# Tuning an antibody against an MmcQ/YjbR family protein

The target was an MmcQ/YjbR family DNA-binding protein from Actinomycetes: MTLTGARIQRTARRTATGLPDVSHDRPFTPKLDVYKTAGKVFLIVTDAPDEPADQIITVKCEPEQGGSLRMRYESIVPGRYLSKAHWISVGAGPDITADLIEYLVSHSYDLVHGPPPKDASLSQGIR

The starting antibody Fv, numbered sequentially along each chain, was: VH: EVQLVQSGAEVKKPGESLKISCKGSGYFFTYGDVGWVRQMPGKGLEWMGIIHIRYSIIRYSPSFQGQVTISADKSITTAYLQWSSLKASDTAMYYCARRHFSVSLYYWGQGTLVTVSS VL: DIVMTQTPLSSPVTLGQPASISCRSSQSLVDSYGDTPLSWLQQRPGQPPRLLIYDNTDRVSGVPDRFSGSGAGTDFTLKISRVEAEDVGVYYCMQSVNQTFTFGGGTKVEIK

Structure prediction before any mutation:
């Protein structure tokens, strides 16, 4: 089930807004919707309503994992914005699924914000 | 590919506690939400609450706030629904469902029938 | 809370004829990006619910094209162009705006 660029972007926005302490605005250009946590960028959504090939997201990734992702997925490329060593851009292509997009956005968030506490049942301890 | 397997049917008495489970599968399972839905006999669907498993973000329906506890164990990809003291009115079918941010509540568990009677 | 009101309560139909189910929300379901997170579920007798339509108009893969969703704002419709025996069951609309969920009361589709 390959996602369109529009669905990639919808999935990414919905994932990001479901995470704690997320804000977004367009600080560089009206075309780029920039998502931040703790003042740091973790997701960029590129508005391209009439150009499906430019309907992408850009997320932070470890350099080694980013390299592996770019080898595995045709439509994952070095980040269009920011450091190419630490960012990837994702567009529609073979094997780009909703599960992958949810993971990539969450992982970028974790790199910027810090990983979540251990197990929710352990942290709640009472029931 | 993603499967939600719920714990088996329960027959309980009023005042007893109960914890039912919803075990998911798949590498990415913990990066999404699991919701709990009640269906009383012959009635419609009622949303109880939802948990984001990885980040432990829990949101309850106002009707169920304080009535149940939703929790998860991400190491075994399992969500839980728990009562400290069951009432006869808790007799119902309980479903878990995984919310995909792209495709709403696509994956549903098979249901857990809870019967509470004297 | 957003209230979802479904009509009719019961829809007996002749095989091969159309069925139409209405869902009305107490407030607009359009989110800040212009999307409408409204879904339609089917529950066949003795089975868990099954997602048919999401985001108002988008059919889940494998759902027959005789099912279609439409509407805007607060008024939404599920249509079954030619009812088949396997379509018997209860249909629910559901909203998922702002990390909250509300179901409609359900509409029973049955063959007369």
């Amino acid at each position: 089930m390959t996602l369109t660029g529009a669905r990639i972007q919808r999935t990414a926005r919905r994932t990001a807004t479901g995470l704690p302490d997320v804000s977004h605005d367009r600080p560089f250009t009206p075309k780029l919707d920039v998502y931040k946590t703790a003042g740091k960028v973790f997701l960029i959504v590129t508005d391209a309503p009439d150009e499906p090939a430019d309907q992408i997201i850009t997320v932070k990734c470890e350099p080694e994992q980013g390299g592996s992702l770019r080898m595995r997925y045709e439509s994952i490329v070095p980040g269009r914005y920011l450091s190419k060593a630490h960012w990837i851009s994702v567009g529609a292509g073979p094997d780009i699924t909703a599960d992958l997009i949810e993971y990539l956005v969450s992982h970028s968030y974790d790199l910027v914000h810090g990983p979540p506490p251990k197990d929710a049942s352990l942290s709640q301890g009472i029931r | 590919e993603v499967q939600l397997v719920q714990s088996g049917a329960e027959v309980k008495k009023p005042g007893e506690s109960l914890k039912i489970s919803c075990k998911g599968s798949g590498y990415f399972f913990t990066y999404g939400d699991v919701g709990w839905v009640r269906q009383m006999p012959g009635k419609g669907l009622e949303w109880m609450g939802i948990i984001h498993i990885r980040y432990s973000i829990i949101r309850y329906s106002p009707s169920f706030q304080g009535q149940v506890t939703i929790s998860a164990d991400k190491s075994i990809t399992t969500a839980y629904l728990q009562w400290s003291s069951l009432k006869a009115s808790d007799t119902a079918m309980y479903y878990c469902a995984r919310r995909h941010f792209s495709v709403s509540l696509y994956y549903w568990g098979q249901g857990t029938l809870v019967t509470v009677s004297s | 809370d957003i209230v979802m009101t479904q009509t009719p309560l019961s829809s007996p139909v002749t095989l091969g004829q159309p069925a139409s189910i209405s869902c009305r929300s107490s407030q607009s379901l359009v989110d800040s990006y212009g999307d409408t997170p409204l879904s339609w579920l089917q529950q066949r007798p003795g089975q868990p619910p099954r997602l048919l339509i999401y985001d108002n108009t988008d059919r889940v893969s494998g759902v027959p094209d005789r099912f279609s969703g439409s509407g805007a704002g607060t008024d939404f419709t599920l249509k079954i162009s030619r009812v088949e025996a396997e379509d018997v069951g209860v249909y629910y609309c559901m909203q998922s705006v702002n990390q909250t969920f509300t179901f409609g009361g359900g509409t029973k589709v049955e063959i007369k």

All structures and binding effects here were computed, not measured, and may be mistaken.

## The heavy CDR2 loop and target Asp110

Round 1 mutated heavy tyrosine 55 to arginine, and predicted binding was essentially unchanged. The arginine turned a hydrogen bond with target Asp110 into a salt bridge and bonded to the target backbone at Gly114 instead of Ser106. Packing against target Leu19 and Asp110 disappeared, as did heavy Arg98's salt bridge to target Glu102. Gains and losses may have cancelled, and the starting design remained the incumbent.

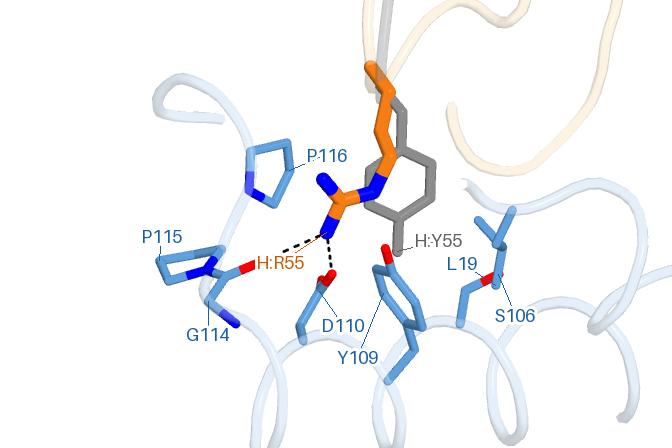
Heavy tyrosine 55 (gray) to arginine (orange), with target residues including Tyr109, Asp110 and Gly114 in blue. Each close-up shows one of several predicted models, with close polar atoms joined by dashes; the text follows the consensus of the predictions, so the two can differ.

Round 2 paired that mutation with heavy arginine 54 to histidine, and the predicted effect was positive. His54 hydrogen-bonded to target Asp110, leaving the salt bridge to Arg55, which this time also lay against target Leu19. Heavy Arg59 reached the backbone of target Gly18. The comparison with round 1 suggested that Asp110 suited one arginine and a smaller polar neighbor better than two competing arginines. Both mutations were kept.

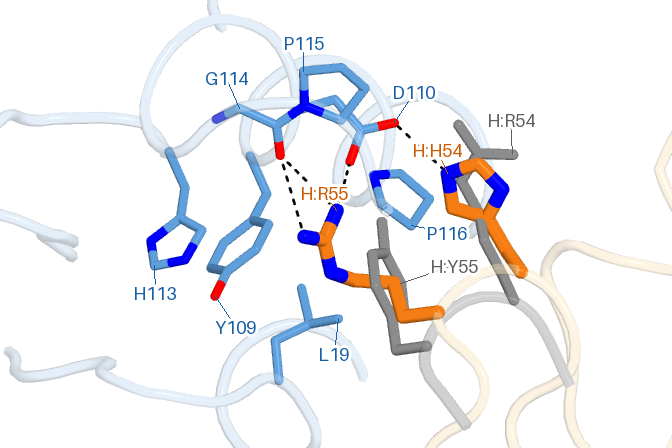
Heavy arginine 54 to histidine and tyrosine 55 to arginine, near target Leu19, Asp110 and Pro116.

Round 3 changed heavy phenylalanine 28 to threonine and light aspartate 35 to asparagine, a pair predicted to bind far more weakly. Phe28 had rested on target Asp99, Leu100 and Tyr103, while Asp35 had formed a salt bridge with target Arg10. The variant could not be placed reliably, so neither its contacts nor the responsible mutation could be identified.

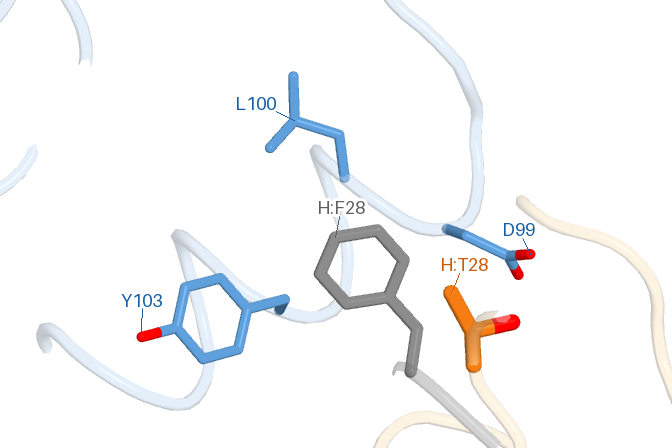
Heavy phenylalanine 28 to threonine, overlaid on the incumbent's pose beside target Asp99, Leu100 and Tyr103.

In round 4, returning heavy arginine 55 to tyrosine had a negative predicted effect. The ring packed broadly and hydrogen-bonded to target Asp110 and the Ser106 backbone, but the salt bridge and the bonds to target Gly114 and Gly18 were gone. Round 2's gain therefore seemed to depend on heavy His54 and Arg55 together, and both stayed.

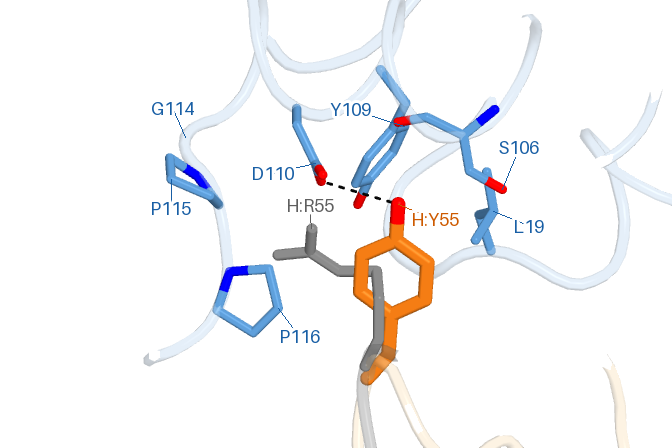
Heavy arginine 55 to tyrosine, beside target Ser106, Asp110 and Gly114.

## The loops around target Arg13 and Arg14

Round 5 combined heavy histidine 54 to lysine, heavy phenylalanine 101 to leucine, light tyrosine 33 to aspartate and light glutamine 99 to histidine. The predicted effect was strongly negative, and no dependable pose emerged. Lost were the ring at heavy 101, which had covered target Thr11, Arg14, Thr15 and Glu102, and the ring at light 33, against target Arg13 and His24. His54 had bonded to target Asp110, whereas Gln99 had only grazed the surface. No single mutation could be blamed.

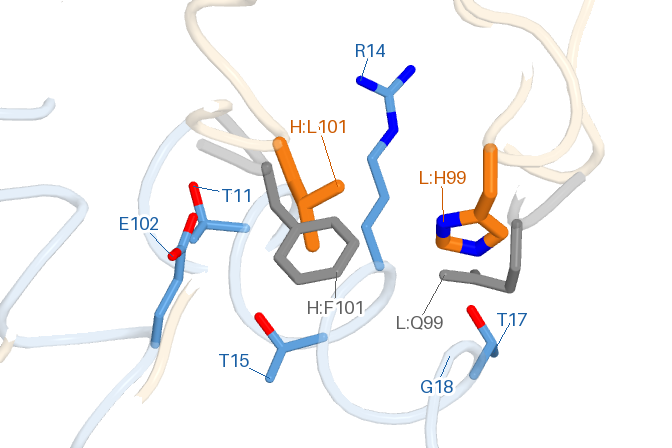
Heavy phenylalanine 101 to leucine and light glutamine 99 to histidine, near target Arg14, Thr17 and Glu102.

With heavy phenylalanine 101 to tyrosine and light tyrosine 33 to phenylalanine, the round 6 design was predicted to bind more tightly and became the incumbent. Heavy Tyr101 retained its backbone hydrogen bonds to target Arg14 and Glu102 and most of its packing. Light Phe33 gave up hydrogen bonds to target His24 and Tyr35 and settled against target Arg13 and Thr17. Both sites stayed aromatic, but the contacts did not reveal which swap helped.

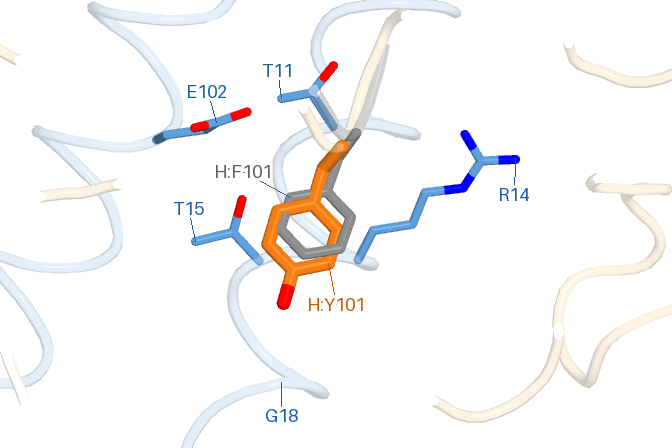
Heavy phenylalanine 101 to tyrosine, among target Arg14, Thr15 and Glu102.

Light phenylalanine 33 to arginine, in round 7, was predicted to bind much more weakly. A neutral ring lying on target Arg13 and Thr17 became a positive charge close to target Arg13 and Arg26. Repulsion and lost packing were the likely causes, and a salt bridge gained between light Asp58 and target Arg10 did not compensate.

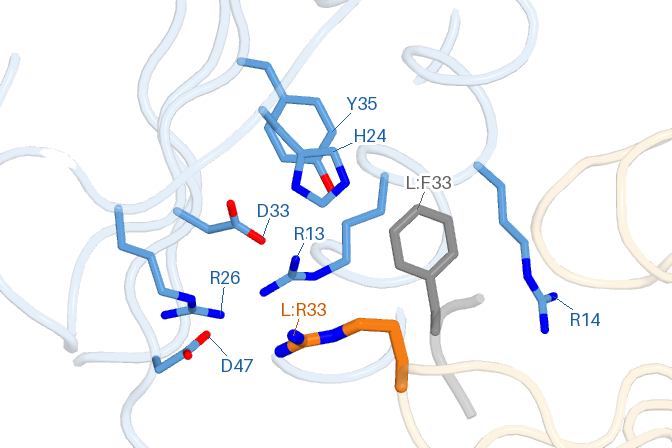
Light phenylalanine 33 to arginine, near target Arg13, His24 and Arg26.

Round 8 reverted heavy arginine 55 to tyrosine and light phenylalanine 33 to tyrosine, with a large negative predicted effect. The pose shifted. Heavy Tyr55 again lacked the salt bridge to target Asp110, and light Tyr33 touched target Arg13 without recovering its original hydrogen bonds. The drop exceeded that of round 4, hinting that the light chain hydroxyl also carried a cost, although the backgrounds differed.

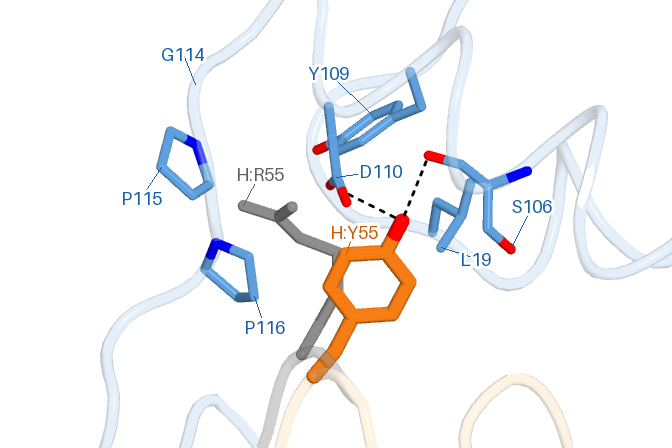
Heavy arginine 55 to tyrosine, with target Leu19, Tyr109 and Asp110.

## The heavy CDR2 flank and the light chain aspartates

Round 9 introduced heavy serine 56 to leucine and light aspartate 35 to serine, and the predicted effect was neutral. Where Ser56 had merely brushed target Asp119, Leu56 packed against target Ala120 and bonded through its backbone to target Ser123. Light Ser35 traded salt bridges with target Arg10 and Arg14 for a hydrogen bond to Arg14. One change may have offset the other, and neither was kept.

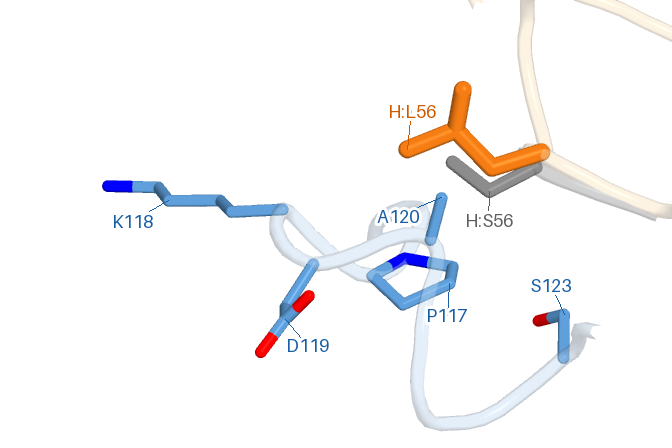
Heavy serine 56 to leucine, beside target Asp119, Ala120 and Ser123.

Mutating heavy isoleucine 58 to histidine in round 10 left predicted binding about level. Neither side chain held a lasting contact with the target, which probably explained the indifference. Light Asp58 gained a salt bridge to target Arg10, but the incumbent stood.

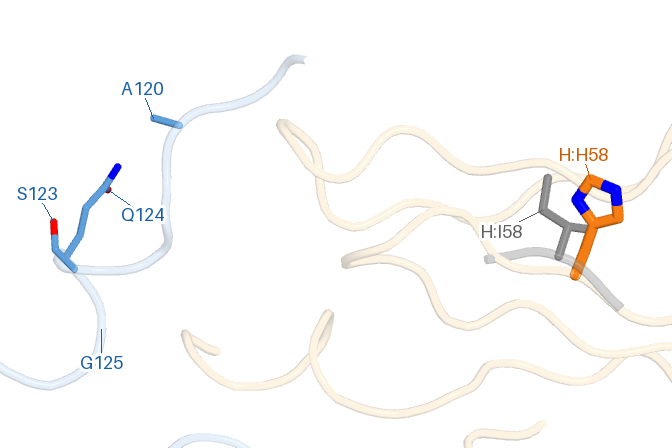
Heavy isoleucine 58 to histidine, with target Ala120, Ser123, Gln124 and Gly125.

The round 11 variant, carrying heavy arginine 59 to methionine and light aspartate 55 to tyrosine, was predicted to bind more weakly. Light Asp55 had formed salt bridges with target Arg7, Arg10 and Arg14, whereas tyrosine offered only packing and a hydrogen bond to Arg14. Heavy Tyr101 also lost its backbone bonds, though light Asp31 picked up a salt bridge to target Arg14. Heavy 59 hardly met the target in either form, making the lost negative charge the likelier, though unproven, cause.

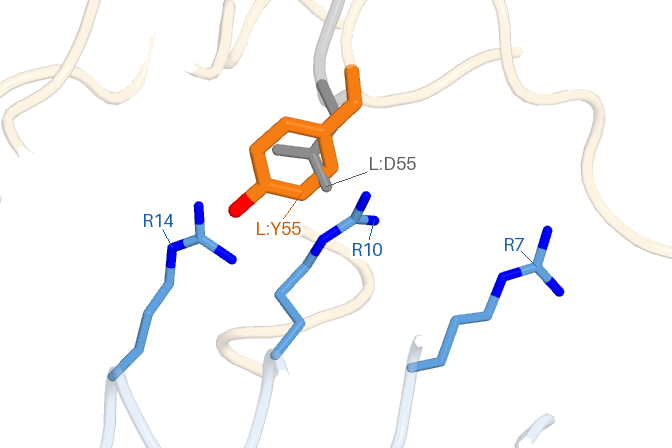
Light aspartate 55 to tyrosine, facing target Arg7, Arg10 and Arg14.

## The CDR1 loops and the helix around target Ser106

Round 12 took heavy phenylalanine 28 to asparagine, and the design was predicted to bind more tightly. The ring's packing against target Asp99, Leu100 and Tyr103 vanished, and asparagine made no steady contact in its place. Heavy His54 shifted its packing from target Pro116 to Ser106, and light Asp35 lost its bridge to target Arg14. These contacts did not readily explain the gain. Asn28 joined the incumbent.

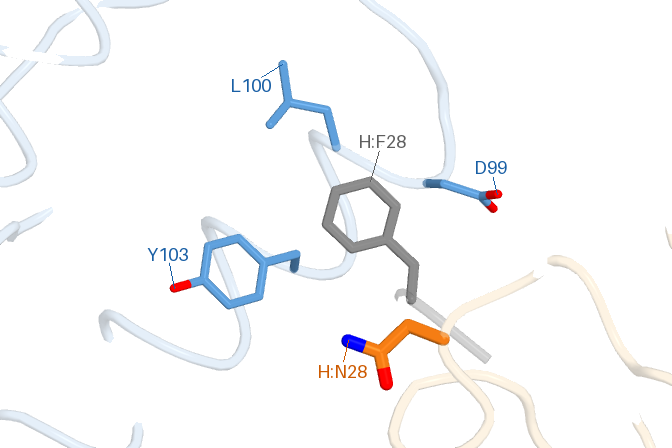
Heavy phenylalanine 28 to asparagine, near target Asp99, Leu100 and Tyr103.

For heavy histidine 54 to isoleucine plus heavy arginine 55 to tryptophan, in round 13, the predicted effect was strongly negative. Ile54 lost steady contact with the target, and Trp55 kept only the packing against target Tyr109. Neither bonded to target Asp110, suggesting that hydrophobic bulk was a poor substitute for polar partners around this carboxylate.

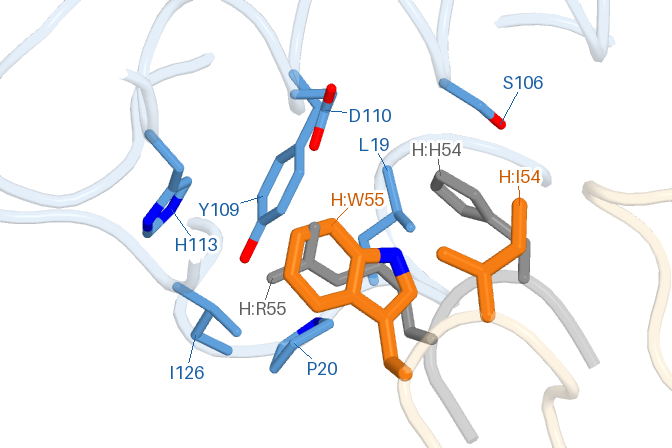
Heavy histidine 54 to isoleucine and arginine 55 to tryptophan, near target Ser106, Tyr109 and Asp110.

Round 14 brought together heavy tyrosine 31 to arginine, heavy serine 102 to glycine, light phenylalanine 33 to threonine and light aspartate 35 to isoleucine. It was predicted to bind far more weakly, with no trustworthy pose. Heavy Tyr31 had lain against target Tyr103 and Ser106, and heavy Ser102's backbone had bonded to target Arg7. Light Phe33 had covered target Arg13, and light Asp35 had paired with target Arg10. Removing two rings and a charge was plausibly too much, but the effects were inseparable.

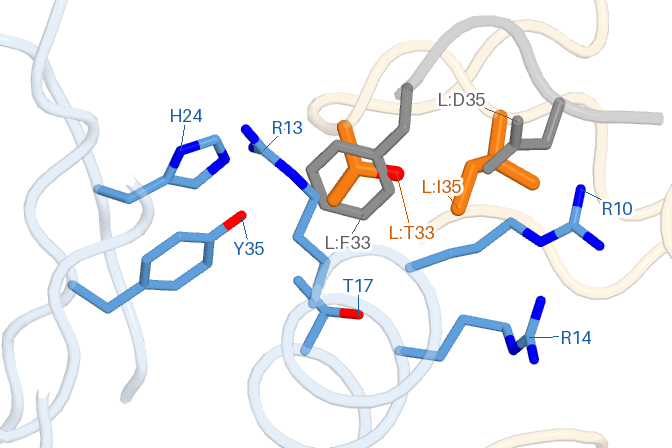
Light phenylalanine 33 to threonine and aspartate 35 to isoleucine, near target Arg10, Arg13 and His24.

## The heavy CDR3 loop and target Glu102

Round 15 changed heavy histidine 100 to serine, heavy valine 103 to tyrosine, heavy tyrosine 106 to leucine and light asparagine 98 to glutamine. The predicted effect was positive, and all four were carried forward. His100 had touched target Ala98 and hydrogen-bonded to target Asp99. Ser100 bonded to target Glu102 instead, while heavy Tyr103 reached Ala98, which the valine had not. Heavy Ser102 also regained target Thr11. The other two sites made no steady contact, so the small serine and long tyrosine looked like the contributors, though neither was isolated here.

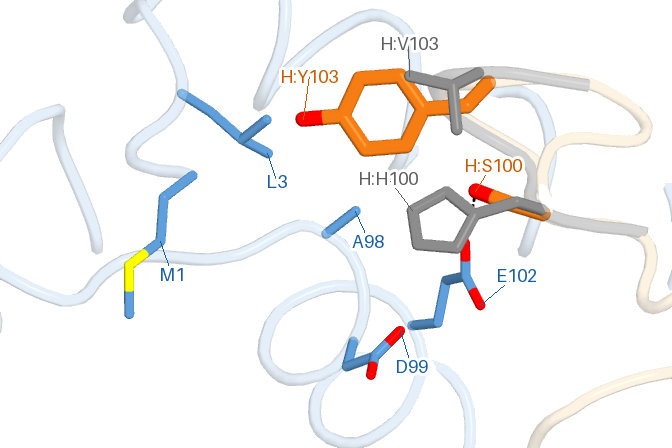
Heavy histidine 100 to serine and valine 103 to tyrosine, beside target Ala98, Asp99 and Glu102.

In round 16, heavy serine 100 to arginine had a large negative predicted effect. The arginine formed a salt bridge with target Asp99, but the hydrogen bond to target Glu102 disappeared, along with heavy Tyr103's packing against target Ala98. The long side chain may have disturbed the loop, costing more than the charge pair returned.

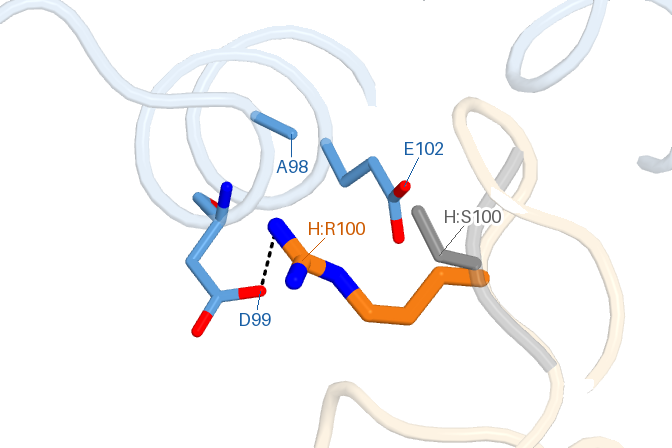
Heavy serine 100 to arginine, beside target Ala98, Asp99 and Glu102.

## The whole interface

The round 15 design was the best overall, predicted to bind far more tightly than the start. It carried heavy Asn28, His54, Arg55, Ser100, Tyr101, Tyr103 and Leu106, plus light Phe33 and Gln98.

Its sequence was: VH: EVQLVQSGAEVKKPGESLKISCKGSGYNFTYGDVGWVRQMPGKGLEWMGIIHIHRSIIRYSPSFQGQVTISADKSITTAYLQWSSLKASDTAMYYCARRSYSYSLLYWGQGTLVTVSS VL: DIVMTQTPLSSPVTLGQPASISCRSSQSLVDSFGDTPLSWLQQRPGQPPRLLIYDNTDRVSGVPDRFSGSGAGTDFTLKISRVEAEDVGVYYCMQSVQQTFTFGGGTKVEIK

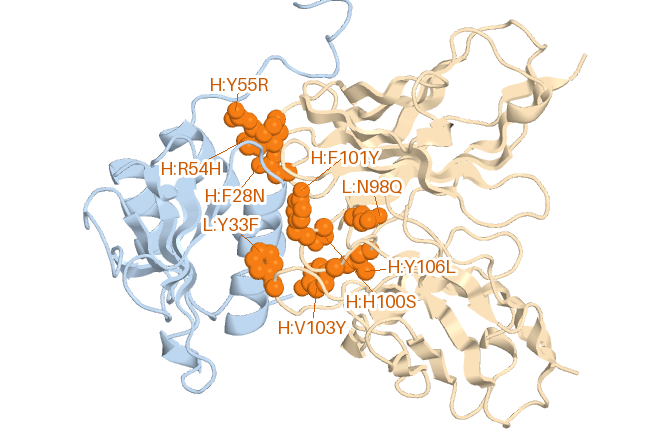
The final complex, with the target pale blue, the antibody pale orange and the mutated side chains as orange spheres.

The predictions favored a binder that answered two oppositely charged patches. Target Arg7, Arg10 and Arg14 were met by aspartates at light 35, 55 and 58, although serine at light 35 was tolerated alongside heavy Leu56. Target Asp110 was best served by histidine at heavy 54 together with arginine at heavy 55. Aromatic rings at heavy 31, heavy 101 and light 33 supplied packing. Near target Ala98 and Glu102, the favored arrangement was a small hydrogen-bonding residue at heavy 100 with tyrosine at heavy 103, while heavy 28 did better as asparagine than as phenylalanine.

The predictions disfavored positive charge at light 33 and arginine at heavy 100, as well as variants that made heavy 54 and 55 hydrophobic or removed the acid at light 55. An added salt bridge or more packing was not enough by itself to tighten predicted binding, especially when neighboring contacts were lost in exchange.